Target, a UspA domain-containing protein from Bacteroidota (possibly a single domain of it): MGTKGASGLKEMTVGSNTGDVITKVKCAVLAVPENVAFCSPREIVFPTDYMFQYSIKILDTLAFLAETFQSTIRVLHVVRNNEETLSETQKENKELLENYLYDKKHSFHRLTHTNLSEAIQCFTESRDIHWIAMMAKKLHFFQQILFRPTVAKTSYHTKIPFLVLHE

Starting design, a 63-residue minibinder: MSEKRVRRREPGGERIVPLSELRGRKLIAAKEDSPEFELYEIRGDEVEFVAVLSKDQAEALFA

Modelled complex:
Amino acid sequence: MGTKGASGLKEMTVGSNTGDVITKVKCAVLAVPENVAFCSPREIVFPTDYMFQYSIKILDTLAFLAETFQSTIRVLHVVRNNEETLSETQKENKELLENYLYDKKHSFHRLTHTNLSEAIQCFTESRDIHWIAMMAKKLHFFQQILFRPTVAKTSYHTKIPFLVLHE
Amino acid sequence: MSEKRVRRREPGGERIVPLSELRGRKLIAAKEDSPEFELYEIRGDEVEFVAVLSKDQAEALFA
């Protein structure tokens, strides 16, 4: 018997009623796992590798929701080793994001880890992250991170809502 | 061309309104074990529950 049921958002995959809405509608969707009470988010993590220049619509939606709930946006970049440097494209994209977030509650974080899913999980647990924000096209990847069964630390493995953003 | 409408919950009852009457940003909440979706309107620092949507309604309204 597991301490909790199966991962909440695994049932929100493409082809399910909920997964279809999350992936098809042009509206932000908050996917809430089973047995998670809603609370106003103080901390929202936005994982990025700076390889993509986000549309203004995505950024405006994220910032608007964070302002509404008085949240801090934690931009998280995970690198494989400390010597990894940003390419020129990544530097430009990071600078654009920094300029956009200038007047918003935010911080930038770099985490060195060989496993991206473990790095994000560690960050979310250590900083009491309330929502993880992602683009809809990244939903499948992040479902595996947030709803991976915890073998040894069920009391510390908290399912958190996904804020799914559309262009 | 027809304008999309929602059943808005208000004090004292419900009213069918065009989606354009919602001036704030919209947010859909999807719970893992529910076949229905909740539509919210966000205006400044206020979050207002607007309606319960079926899957088909959510897809049609925000396609």

The site centred on a target strand, Val29 to Val32, and its flanking loops. The binder's third strand paired with this stretch through backbone hydrogen bonds. On one side, the binder's helix lay against the target's Asn17, Asp20 and Val21, and on the other, its sheet met the helix bearing the target's Thr61, Phe64, Thr68 and Phe69. All structures and effects described here were computed, not measured.

## Candidate 1: Glu32→Tyr and Phe37→Tyr

Binder Glu32 hydrogen-bonded to the backbone of target Val32 and Glu34 and lay against Gly8, Pro33 and Glu34, close to the like charges of Glu11 and Glu34. Binder Phe37 rested on target Thr18 and Val21. Predicted affinity fell sharply, and no reliable pose emerged. A bulky ring at 32 or a hydroxyl at 37 may have fitted badly, but the two effects could not be separated.

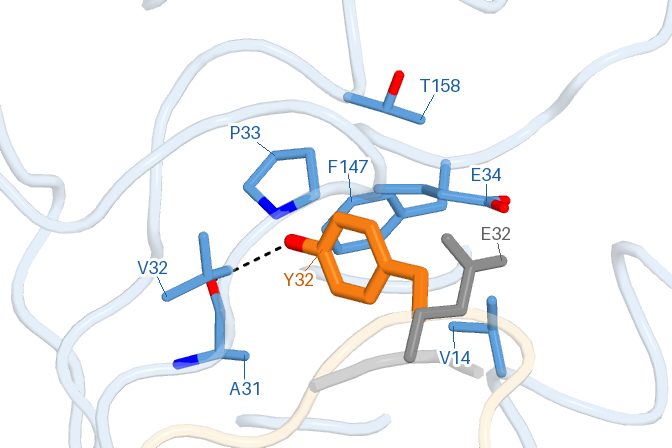
Glu32→Tyr near target Val32, Pro33 and Glu34, with the old side chain gray, the new one orange and target residues blue. Each close-up shows one of several predicted models, with close polar atoms joined by dashes; some don't hold up in repeat predictions, and the text doesn't count them.

## Candidate 2: Asp33→Asn

Asp33, in a binder loop, sat against target Glu34, putting two negative charges together. Predicted affinity rose, and this candidate became the current lead. Asn33 hydrogen-bonded to Glu34. The amide keeps aspartate's size but is neutral and can donate a hydrogen bond, so it probably relieved a repulsion.

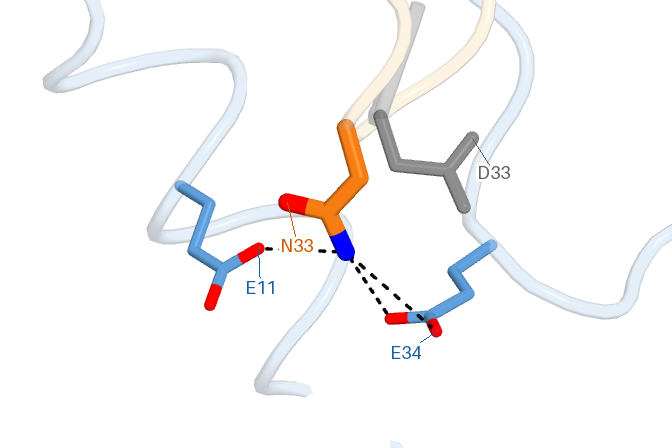
Asp33→Asn with target Glu11 and Glu34.

## Candidate 3: Asp45→Ser and Glu46→Arg

Binder Asp45 only grazed target Thr68, and Glu46, on the fifth strand, had no lasting target contact. The pair raised predicted affinity, and both mutations joined the current lead. The new side chains were no more engaged, although binder Ile28 now touched target Val29. Less negative charge may have helped, but the contacts did not explain the gain or assign it to either mutation.

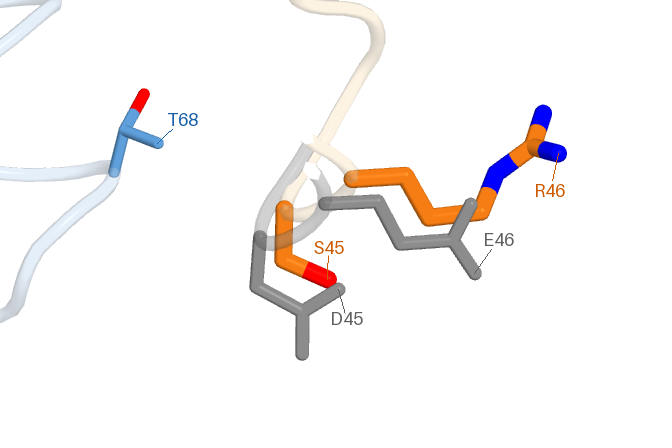
Asp45→Ser and Glu46→Arg with target Thr68.

## Candidate 4: Ala29→Leu

Ala29, on the binder's pairing strand, hardly reached target Leu30. With leucine, predicted affinity rose, and the mutation was carried forward. Leu29 packed against target Val32, and binder Glu32 gained a salt bridge to target Lys159. The longer side chain probably covered hydrophobic surface that alanine had left open.

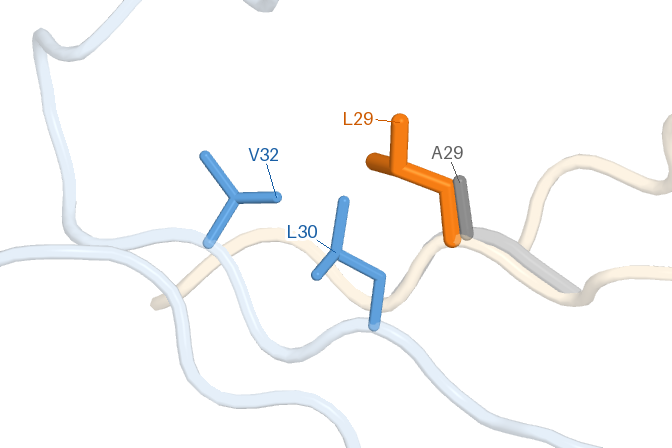
Ala29→Leu with target Leu30 and Val32.

## Candidate 5: Phe62→Arg

Phe62, at the end of the binder's helix, lay on target Val25 and Cys27 and made a backbone hydrogen bond with Lys26. Predicted affinity fell, so the mutation was dropped. Arg62 held no stable contact. New packing elsewhere, including binder Ile28 on target Val25, did not compensate. This nonpolar patch seemed to suit an aromatic ring better than a flexible, charged chain.

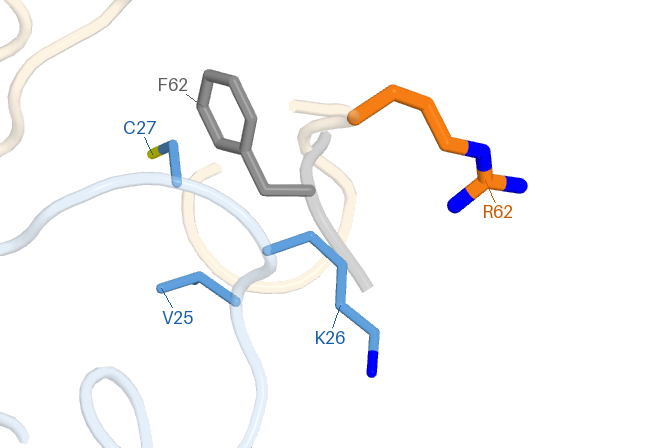
Phe62→Arg with target Val25, Lys26 and Cys27.

## Candidate 6: Gly44→Lys

Gly44, in a binder loop, brushed target Thr68 in the current lead. Predicted affinity held steady, and glycine was kept. Lys44 hydrogen-bonded to Thr68 through its backbone, while binder Ala58 lost contact with target Val21. Glycine had made that same bond in the starting design, so the lysine side chain apparently added little.

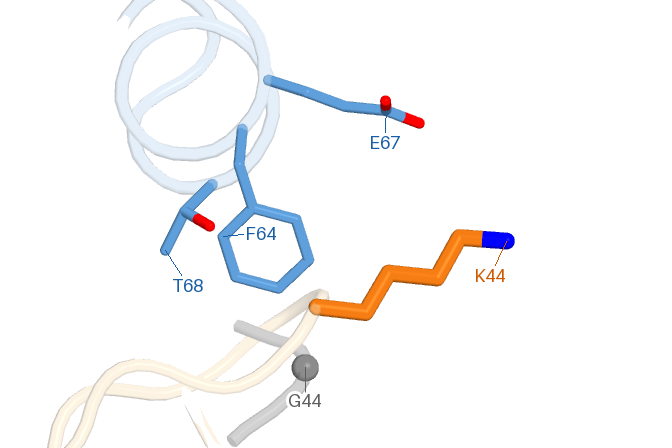
Gly44→Lys with target Phe64, Glu67 and Thr68.

## Candidate 7: Asn33→Met

Binder Asn33 both touched and hydrogen-bonded to target Glu34. Methionine left predicted affinity about the same and was not adopted. It still lay against Glu34 without the hydrogen bond, and binder Ala58 came off target Val21. Since two unlike neutral residues did equally well, the earlier gain here probably came mostly from removing aspartate's charge.

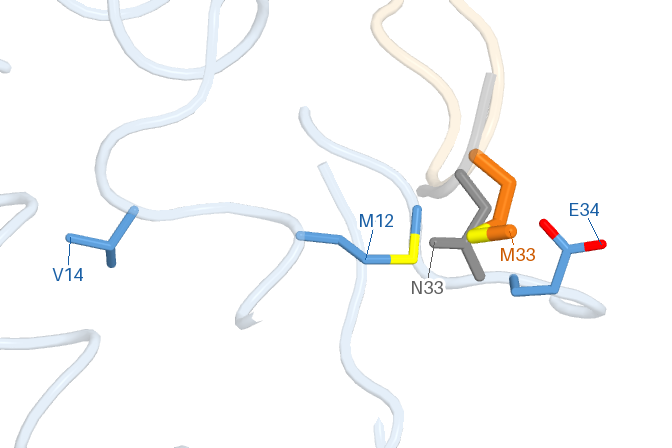
Asn33→Met with target Met12, Val14 and Glu34.

## Candidate 8: Glu32→Thr

In the current lead, binder Glu32 bonded to the backbone of target Val32 and Glu34, lay against Pro33 and Glu34, and formed a salt bridge with Lys159. Predicted affinity fell steeply, with no dependable pose, and glutamate stayed. Threonine is short, β-branched and uncharged. Its failure, alongside that of the tyrosine-bearing candidate, suggested that glutamate's shape and polar reach mattered despite the like charge of target Glu34.

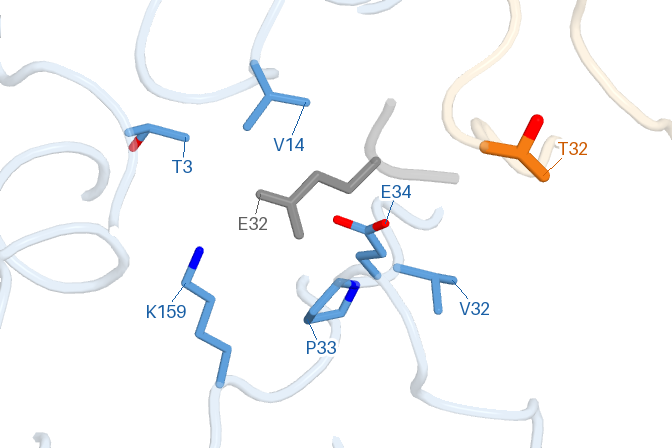
Glu32→Thr, with the variant laid onto the earlier design's pose, near target Val32, Pro33, Glu34 and Lys159.

## Candidate 9: Leu27→Pro and Leu29→Glu

Both leucines belonged to the binder's pairing strand, with Leu27 against target Ala28 and Val29, and Leu29 against target Val32. A large fall in predicted affinity ruled this candidate out. The binder took a different pose, in which neither new residue held a contact. Proline lacks a backbone NH and distorts strands, while glutamate put a charge on a hydrophobic contact, so either could have been responsible.

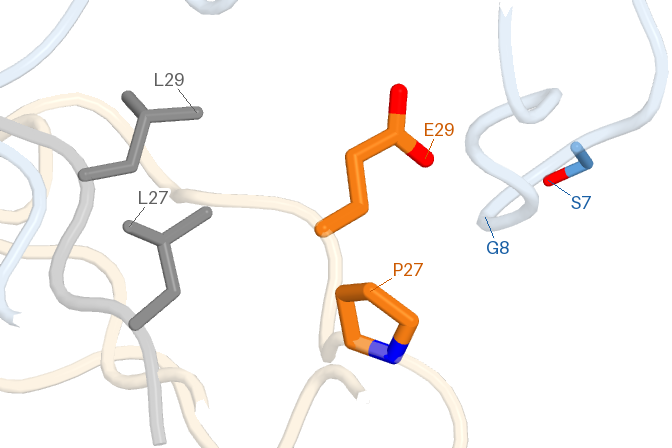
Leu27→Pro and Leu29→Glu, with the old binder laid onto the new pose, and target Ser7 and Gly8.

## Candidate 10: Ile28→Leu

Binder Ile28 packed against target Cys27 and Val29, and its backbone paired with Ala28 and Leu30. Predicted affinity was essentially unchanged, and the current lead stood. Leu28 kept all these contacts, as might be expected of an equally large hydrophobic residue. In the binder's helix, Glu59 gained contact with target Val21 as Ala58 lost it, and Lys55 lost its salt bridge to target Asp20.

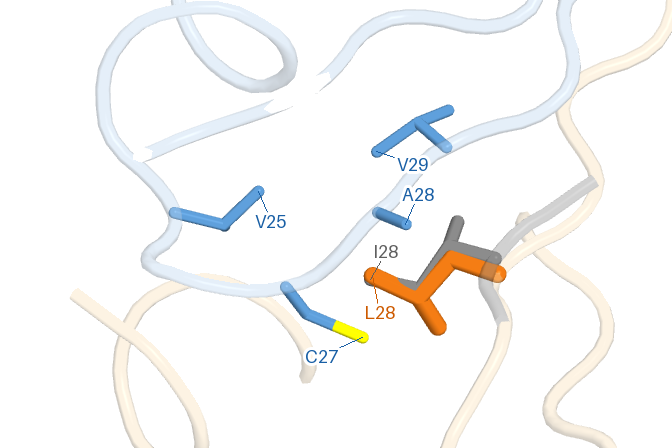
Ile28→Leu with target Val25, Cys27, Ala28 and Val29.

## Candidate 11: Lys26→Arg and Leu29→Asn

Binder Lys26 only skimmed target Cys27 and Ala28, whereas Leu29 rested on target Val32. Predicted affinity fell far below that of the current lead, which was retained. The binder could not be placed with confidence. A polar amide on a hydrophobic contact seemed a likelier cause than swapping one positive residue for another, but neither mutation was tested alone.

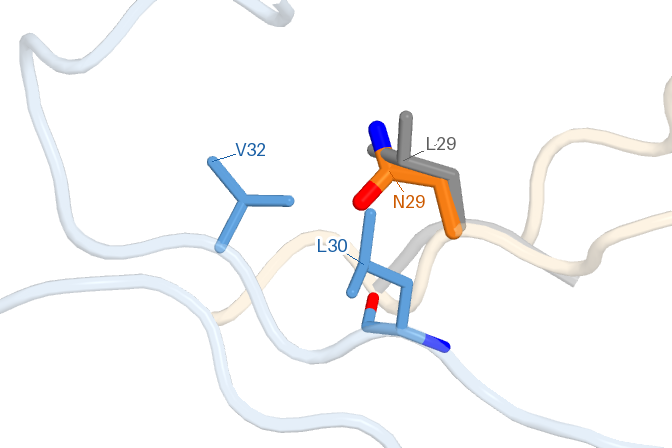
Leu29→Asn, with the variant laid onto the earlier design's pose, near target Leu30 and Val32.

## Candidate 12: Lys55→Leu

Lys55, on the binder's helix, lay across target Asn17, Asp20 and Val21 and formed a salt bridge with Asp20. There was no clear change in predicted affinity, so lysine remained. Leu55 touched Asp20 and Val21 without the bridge. Nearby packing shifted, with binder Ile28 reaching target Val21 and binder Phe37 leaving target Thr18. The salt bridge appeared dispensable, perhaps because nonpolar contact could stand in for it.

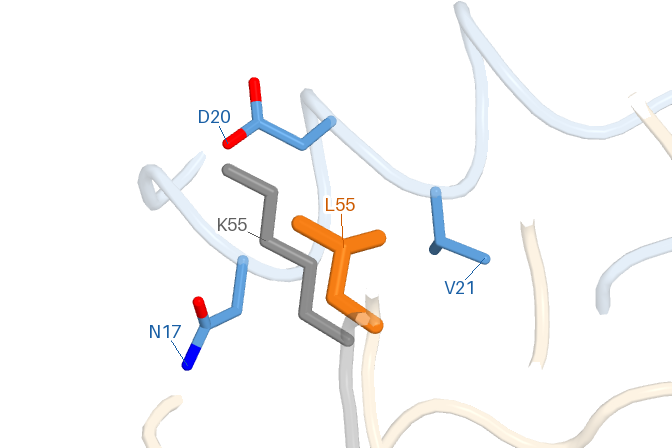
Lys55→Leu with target Asn17, Asp20 and Val21.

## Candidate 13: Leu27→Ile

Binder Leu27 sat against target Ala28 and Val29. Predicted affinity stayed level, and the mutation was not taken up. Ile27 kept Ala28 and traded Val29 for target Leu65, apparently exchanging one hydrophobic contact for another of similar value.

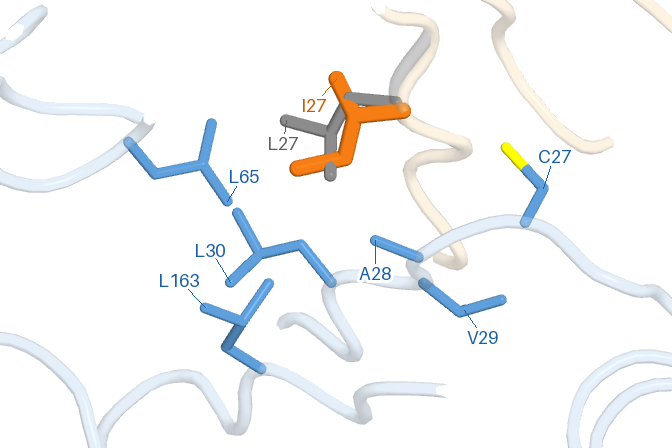
Leu27→Ile with target Ala28, Val29, Leu65 and Leu163.

## Candidate 14: Ala63→Lys

Ala63, the binder's last residue, made only glancing contact with target Lys24 and Lys26. The current lead was kept, as predicted affinity scarcely moved. Lys63 merely brushed target Lys26. A side chain at the free end of the chain can probably turn into solvent and avoid nearby like charges.

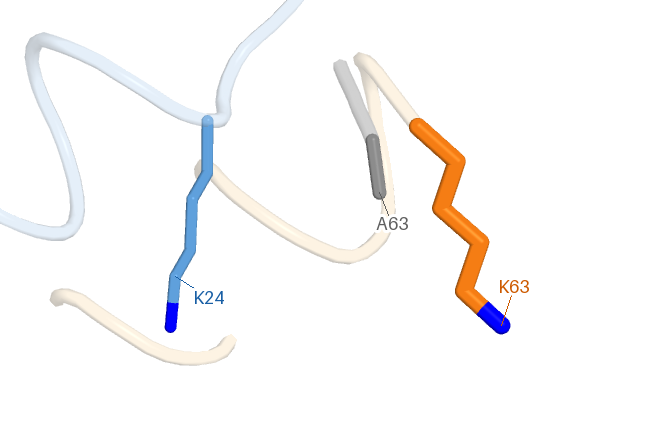
Ala63→Lys with target Lys24.

## Candidate 15: Arg25→Val and Ala30→Gln

Binder Arg25 hydrogen-bonded to target Thr61 and lay on Phe64. Binder Ala30 paired through its backbone with target Leu30 and Val32. Predicted affinity fell heavily, no trustworthy pose was found, and both mutations were discarded. Valine could not supply arginine's reach or side-chain hydrogen bond, and glutamine may have crowded the paired strands. Their separate costs remained unknown.

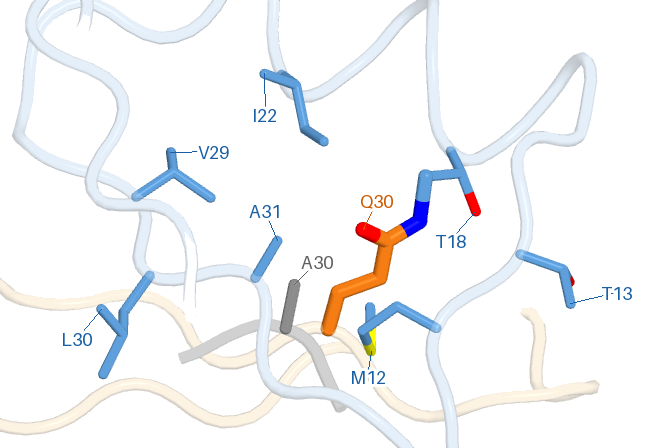
Ala30→Gln with target Thr18, Ile22, Val29, Leu30 and Ala31.

## Candidate 16: Glu59→Ser

Glu59, on the binder's helix, sat near the like charge of target Asp20. Predicted affinity neither rose nor fell appreciably, and glutamate was retained. Ser59 grazed target Val21 and Val25. Binder Lys55 gained a hydrogen bond to target Asn17 but lost its packing on Asp20, and binder Ala58 left target Val21. The repulsion may have been weak, or its relief offset by the lost packing.

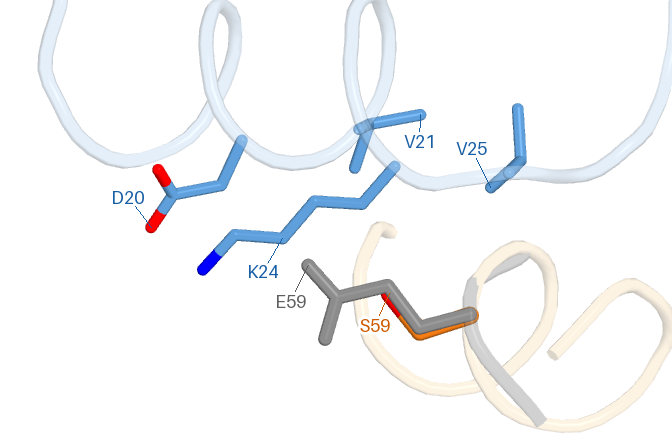
Glu59→Ser with target Asp20, Val21, Lys24 and Val25.

## Candidate 17: Ile28→Glu

Binder Ile28 lay in the middle of the strand pairing, its side chain against target Cys27 and Val29. Glutamate brought a severe fall in predicted affinity and was rejected. No convincing pose remained, plausibly because a charge would have had to give up its water to sit among nonpolar groups.

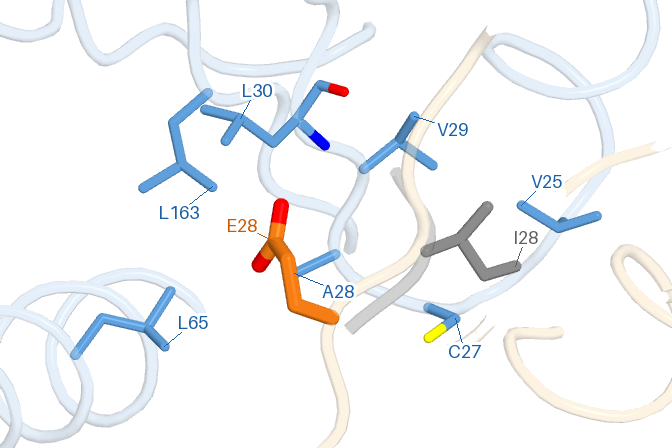
Ile28→Glu, with the variant laid onto the earlier design's pose, near target Val25, Cys27, Val29 and Leu30.

## Candidate 18: Ile28→Asn

This mutation put a neutral amide in place of binder Ile28 and its contacts with target Cys27 and Val29. Predicted affinity again fell drastically, without a credible pose, and isoleucine stayed. Charge alone therefore seemed insufficient to explain the glutamate result. With leucine tolerated and both polar residues failing, the position appeared to need hydrophobic bulk.

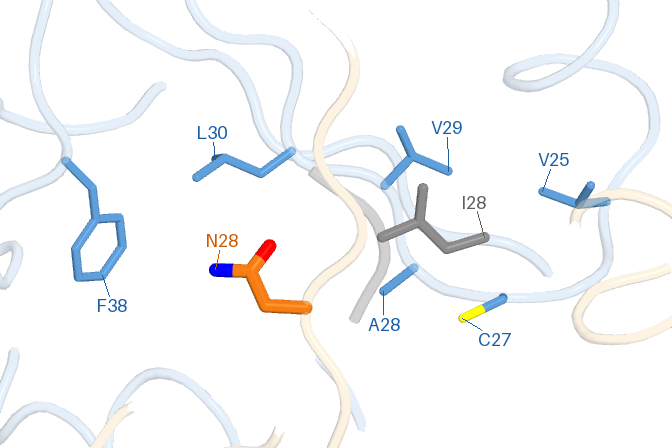
Ile28→Asn, with the variant laid onto the earlier design's pose, near target Val25, Cys27, Val29 and Leu30.

## The final design

The best design overall was candidate 4: MSEKRVRRREPGGERIVPLSELRGRKLILAKENSPEFELYEIRGSRVEFVAVLSKDQAEALFA

It carried Ala29→Leu, Asp33→Asn, Asp45→Ser and Glu46→Arg. Its predicted affinity was far above that of the starting design, and its interface was modelled with confidence.

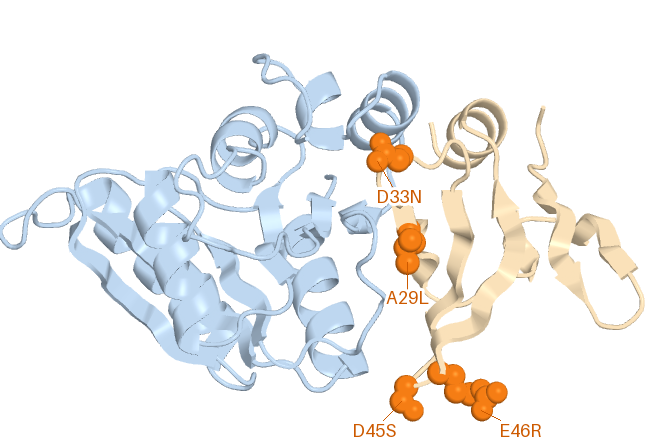
The whole final complex, with the target pale blue, the binder pale orange and the side chains that differ from the start as orange spheres.

## What this target wants from a binder

The predictions favored a binder strand paired with the target's backbone at Ala28, Leu30 and Val32 and lined with hydrophobic side chains. Leucine and isoleucine both served at binder positions 27 and 28, and leucine outdid alanine at 29, against target Val32. Just beyond the strand, they favored glutamate at 32, within reach of target Lys159, and a neutral residue at 33, beside target Glu34. Phenylalanine at 62 was preferred to arginine over target Val25 and Cys27.

Binder Arg25, Ala30 and Phe37 looked worth keeping, although each was changed only within a failing pair. Ser45 and Arg46 helped together, for unclear reasons. Positions 44, 55, 59 and 63 each accepted the one substitution tried, without benefit.

The clearest things to avoid, by these predictions, were polar or charged residues at binder position 28, threonine at 32 and aspartate at 33. Proline in the pairing strand and polar residues at 29 were also suspect, on the weaker evidence of paired mutations.